The target is archaeal elongation factor 1-beta.

Target sequence: MEGNNMGKVLMILRIMPSSVDIKPEQLKEDVEKALPEGCRLVNARPFPIAFGIVALDTYIEVPEKEGISEKVQNMIKNVESVSEVQVMTVTRV

Starting nanobody, numbered sequentially along the chain: QVQLVETGGGLVQAGGSLRLSCATSGFTISDNSMGWYRQAPGKERELVASIFIGGDTYYADSVKGRFTISRDNAKNTISLEMNSLKPDDTAVYYCNILPGDPDDSSNWGQGTQVTVSS

Predicted starting complex, target first:
Amino acid sequence: MEGNNMGKVLMILRIMPSSVDIKPEQLKEDVEKALPEGCRLVNARPFPIAFGIVALDTYIEVPEKEGISEKVQNMIKNVESVSEVQVMTVTRV
Amino acid sequence: QVQLVETGGGLVQAGGSLRLSCATSGFTISDNSMGWYRQAPGKERELVASIFIGGDTYYADSVKGRFTISRDNAKNTISLEMNSLKPDDTAVYYCNILPGDPDDSSNWGQGTQVTVSS
Repeated sequence: MEGNNMGKVLMILRIMPSSVDIKPEQLKEDVEKALPEGCRLVNARPFPIAFGIVALDTYIEVPEKEGISEKVQNMIKNVESVSEVQVMTVTRV
Repeated sequence: QVQLVETGGGLVQAGGSLRLSCATSGFTISDNSMGWYRQAPGKERELVASIFIGGDTYYADSVKGRFTISRDNAKNTISLEMNSLKPDDTAVYYCNILPGDPDDSSNWGQGTQVTVSS
């Protein structure tokens, strides 16, 4: 029934590449492929840091379900092209 | 200093339309992703629409197809066109910068009340 639909959150994660040789387009593809079922990459923007490092700011729609936010972060952290994940914002949608 | 002032709210019957405006100062709106939020009594604040730096938009499922977010860089404003309004859209509406800390109250304006009667 309609009451079984769960709410959603938008997670904004800053993703650090594991090497300066990893292009933002590749990092976006790698992160998107790693997302658990039910999550959707809504937007991604390069964010230059320093020393040639370009992070990727990702906007991810995530079901509001216990453990899913942590799972998303862990799945992305385990991607070979990813060195760090910083949570910028989590907001209900 | 960042300031955000929401206007354009009011009382409207179901099926009606409103246009909200967010006057901004203290930052360059084209360099930031921006969002419209709403908060009904007794509920958490929720994001209903975003406009990203590149101009792409995002809408929550509850408003998709009915609301349109836009940006006017010349006027330093963000707008929310709301059509086909429903009683469930009743809330105080706020704009803000993304990504922001939703727990940080330092940038929130007073909001603008939208009340939709049936």

All structures and outcomes here are computed, based on assessing predicted binding interfaces, and none is measured.

## Mutant 1: L98G

L98G, in the nanobody's CDR3, is a poorer predicted binder than the starting design, our first template. L98 rests against target I12, whereas glycine only grazes target R45 and Y59. Binder L47 also loses its contact with target T91. The likely cost is lost nonpolar packing, and the template keeps its leucine.

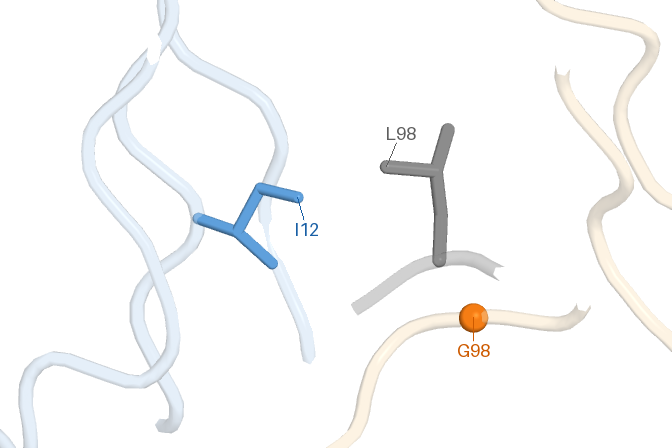
L98G beside target I12, with the old side chain in gray, the new residue in orange and the target in blue. In every panel, a dashed line is a polar contact in that particular model; the text goes by what most predictions agree on, which may be fewer bonds.

## Mutant 2: Y58V

With Y58V in CDR2, predicted affinity decreases sharply. The template's Y58 lies against target V42, E61 and V93 and hydrogen bonds to that glutamate. The mutant has no reliable binding pose, so its contacts are unknown, but a short, branched valine presumably supplies neither the ring's broad surface nor its polar tip.

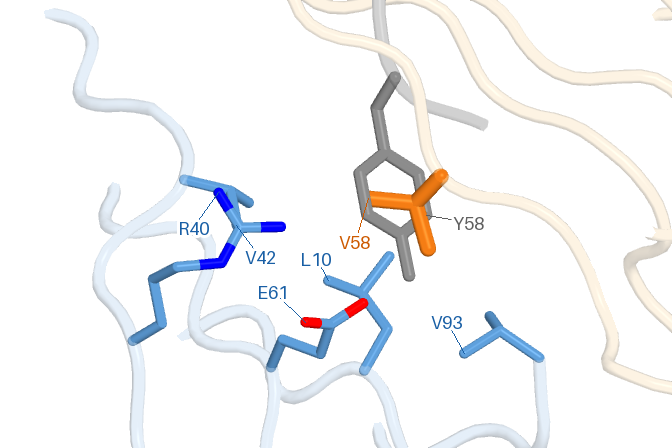
Y58V with target L10, R40, V42, E61 and V93.

## Mutant 3: D56N + Y58N + G100N

D56N + Y58N + G100N is expected to be a much weaker binder, and its placement on the target is uncertain. In the template, CDR2's D56 just brushes target N43, and CDR3's G100 brushes target M88 and T89. Y58 has far more to lose, making it the natural suspect, although the three substitutions are not separated.

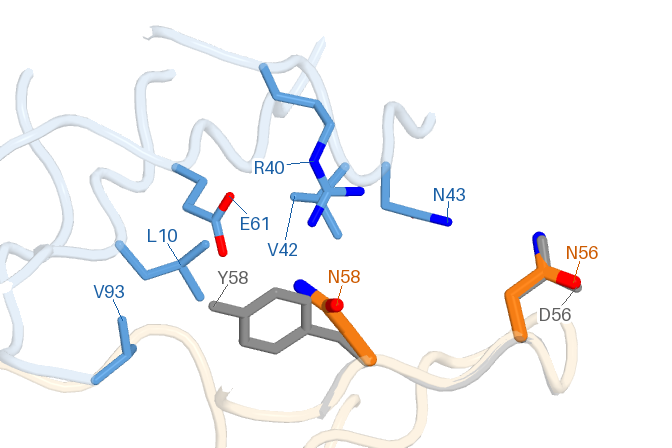
Y58N and D56N laid onto the template's pose, near target V42, N43, E61 and V93.

## Mutant 4: S33T + F52L + G54A

S33T + F52L + G54A is predicted to destabilize the complex greatly. Before the change, S33 in CDR1 hydrogen bonds to target Y59, F52 in CDR2 sits against target V42, N43 and Y59, and nearby G54 makes no consistent contact. Afterward there is no dependable pose, and this mutant alone cannot say which substitution is responsible.

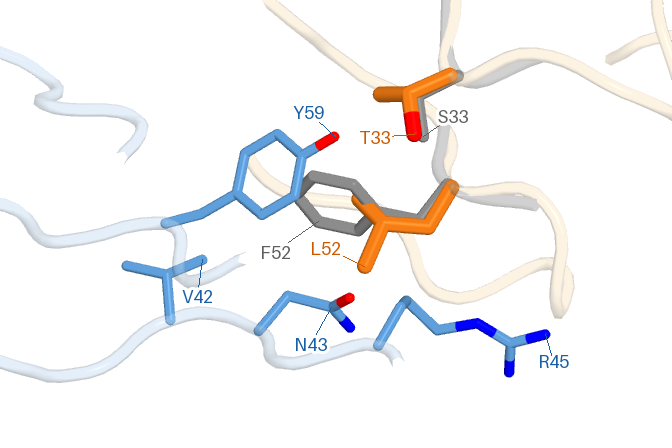
F52L and S33T laid onto the template's pose, with target V42, N43, R45 and Y59.

## Mutant 5: F52L

F52L by itself is a far poorer predicted binder, so it is enough to produce a loss like the previous one. The contacts with target V42, N43 and Y59 give way to an uncertain pose. Since leucine is also hydrophobic, this site seems to depend on the particular size and shape of the phenyl ring.

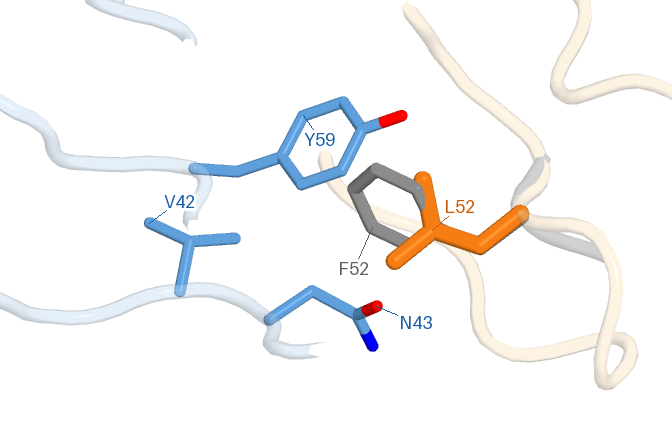
F52L laid onto the template's pose, facing target V42, N43 and Y59.

## Mutant 6: F52Q

Predicted affinity decreases steeply with F52Q. Glutamine could in principle hydrogen bond to target N43 or Y59, but no convincing complex emerges. A flexible, polar side chain is probably a poor replacement for a rigid ring lying across those residues and target V42.

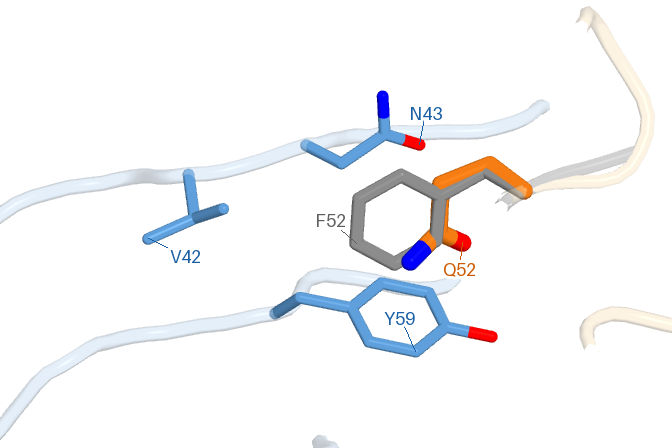
F52Q superimposed on the template's pose, with target V42, N43 and Y59.

## Mutant 7: G54S

G54S, in CDR2, is expected to be a weaker binder. Glycine has no lasting contact here, and serine only skims target N43 without forming a steady hydrogen bond. The contacts do not explain the decline, though the loop may be giving up glycine's backbone freedom for little return.

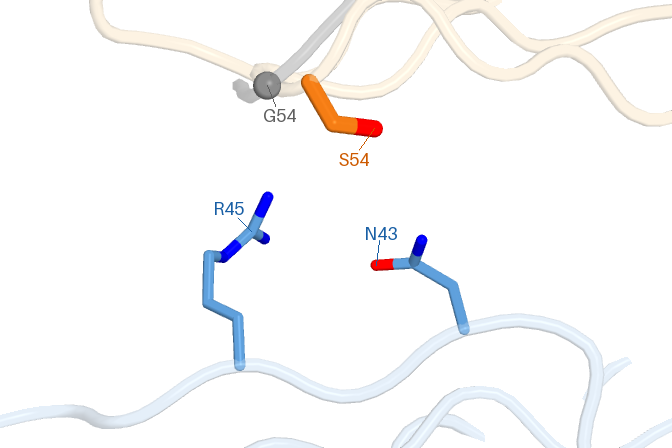
G54S near target N43 and R45.

## Mutant 8: F52Y

F52Y is predicted to destabilize the complex severely. Tyrosine retains the ring that meets target V42, N43 and Y59 and adds only a hydroxyl, yet the nanobody can no longer be placed with confidence. There may be no room or bonding partner for that group. Aromatic character alone is apparently not enough.

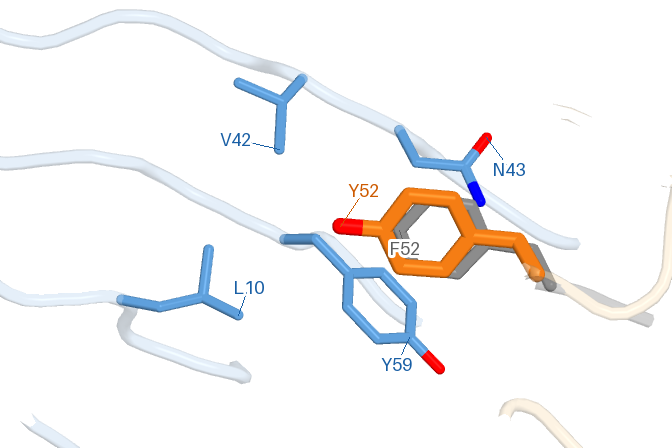
F52Y with target L10, V42, N43 and Y59.

## Mutant 9: Y58F

Y58F is a poorer predicted binder. The ring still lies on target V42 and V93 and now meets target L10, while framework E44 gains a contact with target R92. However, both the packing and the hydrogen bond with target E61 are gone. The loss is milder than with valine, suggesting that the ring and the hydroxyl each contribute.

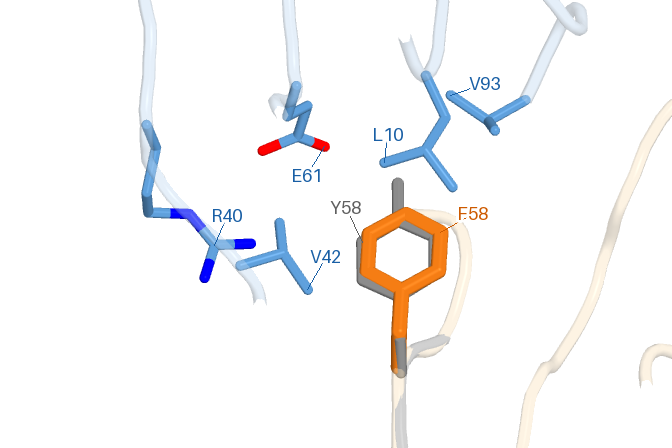
Y58F among target L10, R40, V42, E61 and V93.

## Mutant 10: L98Y + D101F + P102G

With L98Y + D101F + P102G, all in CDR3, predicted affinity decreases. Y98 reaches target L10 and Y59 as well as I12, and F101 meets target D57 where the aspartate had no steady partner. Position 102 remains out of contact.

Elsewhere, binder Y58 gains target L10, but binder L47 and P99 lose their packing against target T91 and I12, respectively. The larger rings may be making their contacts at the expense of the surrounding fit.

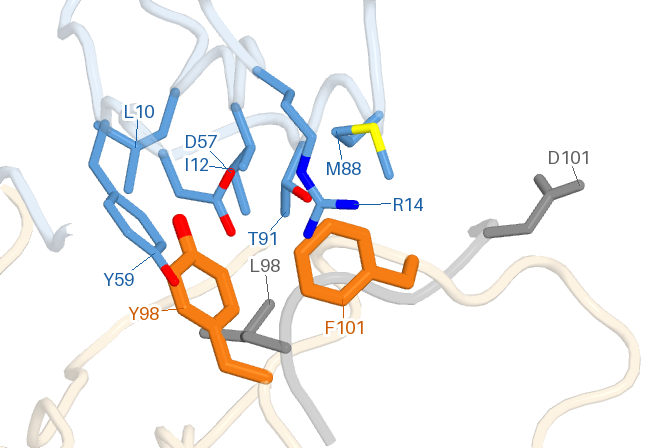
L98Y and D101F with target residues including L10, I12, D57 and Y59.

## Mutant 11: P99G

P99G leaves predicted affinity essentially unchanged. This CDR3 proline nestles against target I12, M88 and T89, which glycine only brushes. Meanwhile binder Y58 and L98 both pick up target L10, perhaps offsetting the loss. The substitution is not kept, so the starting design is still the template.

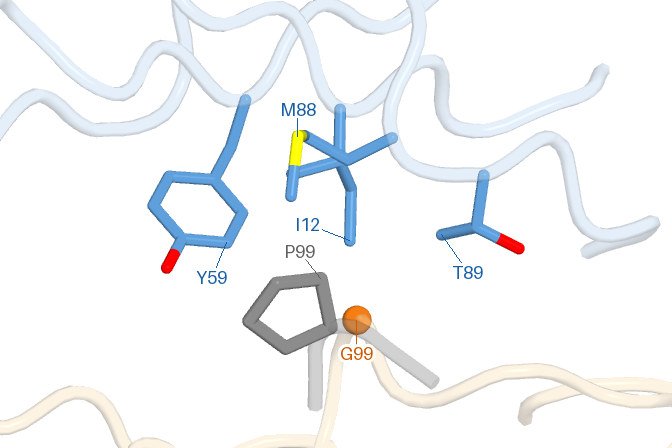
P99G beside target I12, Y59, M88 and T89.

## Mutant 12: G54D

G54D is a better predicted binder and becomes the template. Where glycine had no regular partner, aspartate hydrogen bonds to target N43, and binder Y58 adds a contact with target L10. A carboxylate is a good acceptor for an asparagine amide and reaches farther than a serine hydroxyl, which may explain why G54D and G54S differ.

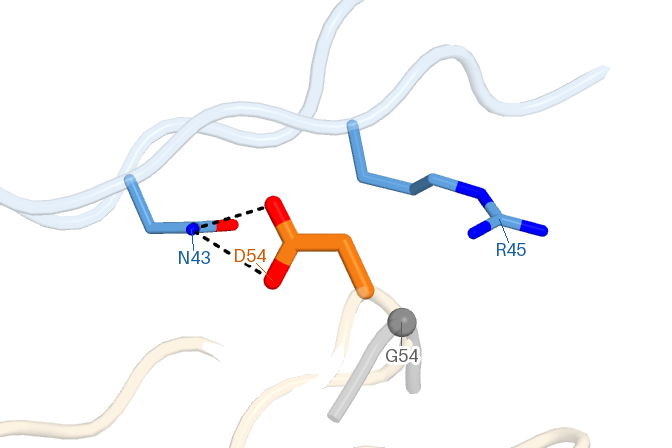
G54D near target N43 and R45.

## Mutant 13: F52Y + Y58L + L98T

F52Y + Y58L + L98T is expected to be a much weaker binder than the new template. It alters the F52 ring and removes the tyrosine spanning target L10, V42, E61 and V93, while L98 had only glancing contact with target I12 and Y59. No trustworthy pose results. F52Y was already very costly alone, so little can be concluded about the other two.

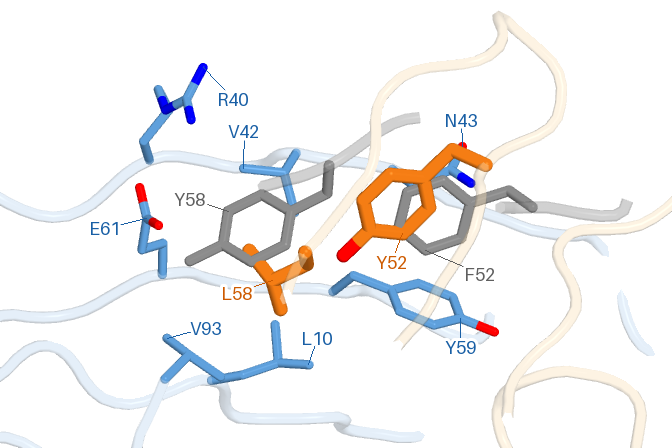
Y58L and F52Y with target L10, V42, N43, Y59, E61 and V93.

## Mutant 14: S33P + P99G + G100I

Predicted affinity increases with S33P + P99G + G100I, and all three join G54D in the template. In CDR1, S33 was by now only grazing target Y59, and proline settles against it. In CDR3, G99 gives up proline's packing against target I12, and I100 just brushes target T89, to which G100 made a backbone hydrogen bond.

The framework contacts shift too. Binder Y37 gains target T91, binder L47 trades T91 for target L10, and binder D61 is no longer close to the like-charged target E61. Proline often stacks well on aromatic rings, and reduced repulsion could help, but no single substitution can take the credit.

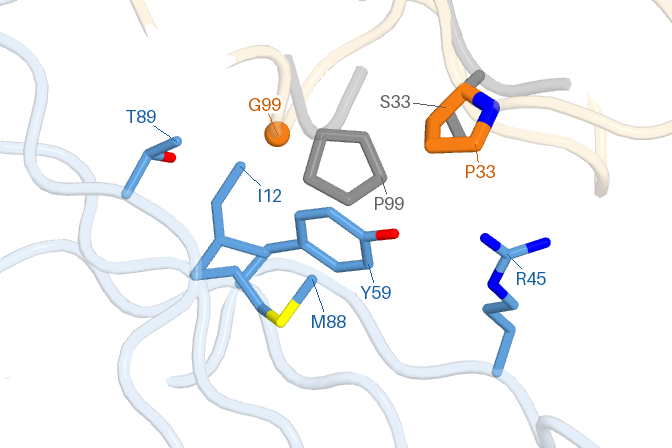
P99G and S33P with target I12, R45, Y59, M88 and T89.

## Mutant 15: D54Y + Y58E + L98M

D54Y + Y58E + L98M is a far poorer predicted binder, with no well-defined pose. It replaces the aspartate bonded to target N43, the tyrosine bonded to target E61 and the leucine now resting on target Y59. Glutamate at 58 looks ill suited to a nonpolar patch bordered by another glutamate, but its share of the loss is unknown.

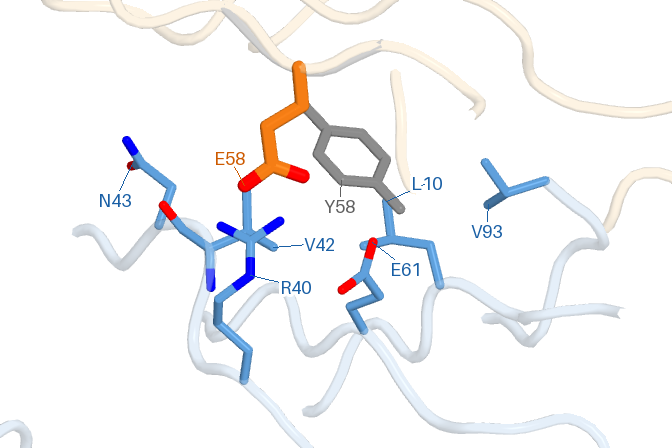
Y58E laid onto the template's pose, among target L10, V42, E61 and V93.

## Mutant 16: F52N + Y58H + D101S

F52N + Y58H + D101S is predicted to destabilize the complex greatly, leaving the binding mode unresolved. Binder D101 has no consistent target contact, so the CDR2 substitutions are the likelier cause. Both rings that meet target V42 become smaller, more polar side chains, which probably cover that surface poorly.

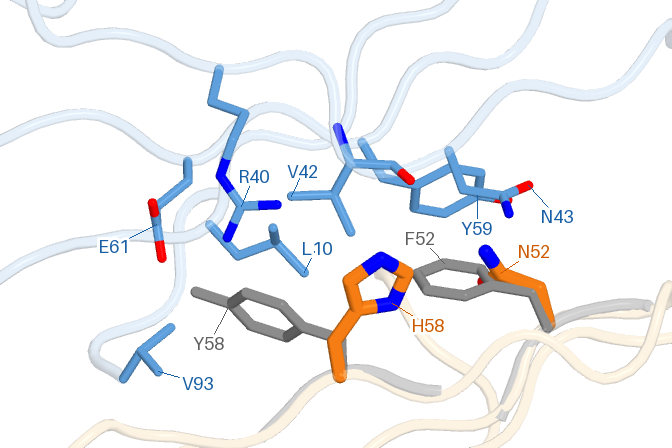
Y58H and F52N laid onto the template's pose, with target V42, N43, Y59, E61 and V93.

## Mutant 17: D31Q + P33V + Y58F

With D31Q + P33V + Y58F, predicted affinity decreases sharply and the pose becomes unreliable. In the template's CDR1, D31 hydrogen bonds to target R45 through its backbone, which glutamine could in principle also do, and P33 lies against target Y59. Y58F removes the hydroxyl that bonds to target E61. It cost less alone on the starting design, so the CDR1 substitutions may add to the damage.

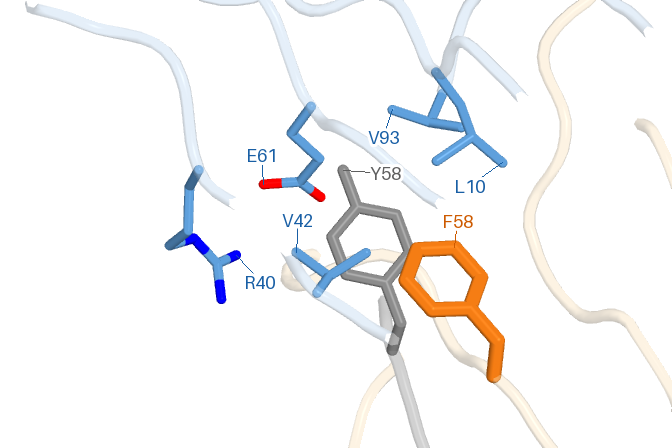
Y58F with target L10, R40, V42, E61 and V93.

## Mutant 18: L98F

L98F is expected to be a much weaker binder. Leucine rests on target Y59, and phenylalanine extends this to target L10 and I12. At the same time, binder P33 loses target Y59 and binder L47 loses target L10. As in the mutant containing L98Y, the ring seems to disturb its neighbors, so touching more of the target need not improve the fit.

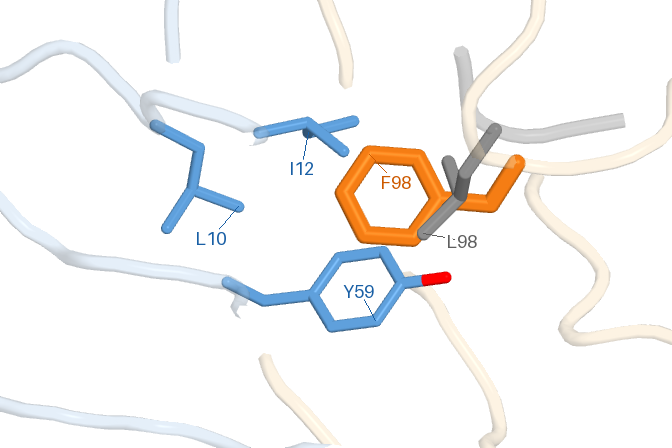
L98F beside target L10, I12 and Y59.

## Mutant 19: D54Y

D54Y is a far poorer predicted binder, and the template stays as it is. The aspartate that bonds to target N43 is removed, and no credible pose remains. Since the starting glycine supports a pose without that bond, tyrosine's bulk is probably part of the problem.

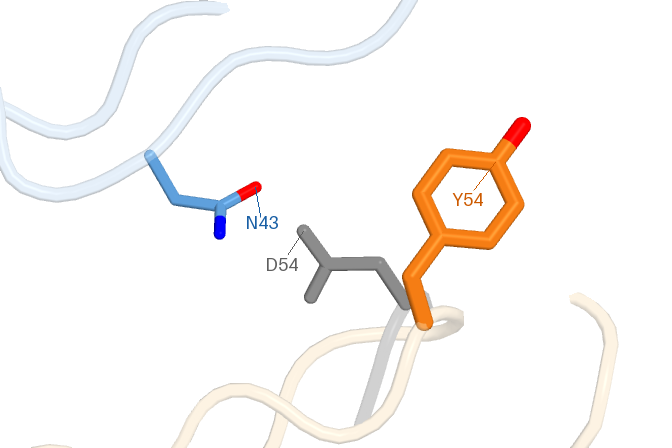
D54Y laid onto the template's pose, next to target N43.

## The resulting design and what the target favors

The best design is mutant 14, carrying S33P + G54D + P99G + G100I. It is a far better predicted binder than the start, with a confidently modelled interface.

Final sequence: QVQLVETGGGLVQAGGSLRLSCATSGFTISDNPMGWYRQAPGKERELVASIFIDGDTYYADSVKGRFTISRDNAKNTISLEMNSLKPDDTAVYYCNILGIDPDDSSNWGQGTQVTVSS

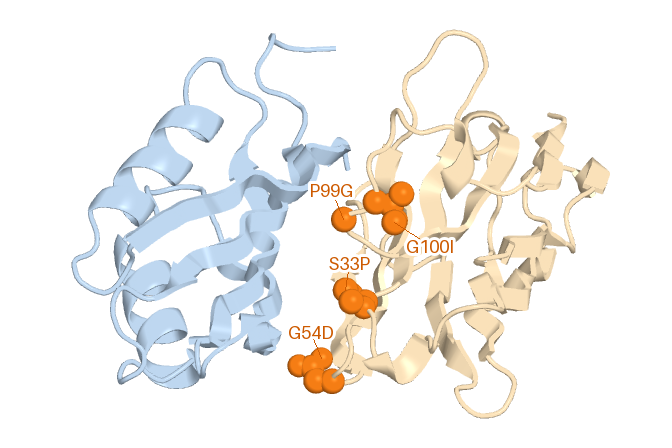
The whole final complex, with the target in pale blue, the binder in pale orange and side chains that differ from the start as orange spheres.

The predictions favor two specific CDR2 rings against the target's strands: phenylalanine at 52, over target V42, N43 and Y59, and tyrosine at 58, covering target L10, V42 and V93 while hydrogen bonding to E61. Nearby, they favor aspartate at 54 as a partner for target N43. Leucine is preferred at 98, and proline at 33 is favored in combination with G99 and I100.

The modelled interface also uses positions never varied here. Binder I53 meets target R45, and framework Y37, L47 and A60 cover target T91, L10 and V93. Binder E44, E46 and the L47 backbone engage target R92, while binder D61 forms a salt bridge with target K8. Preserving that mix of nonpolar and acidic side chains is a reasonable default.

The predictions argue against even conservative replacements at binder positions 52 and 58, against serine or tyrosine at 54, and against glycine or an aromatic ring at 98, where added contacts come with losses elsewhere.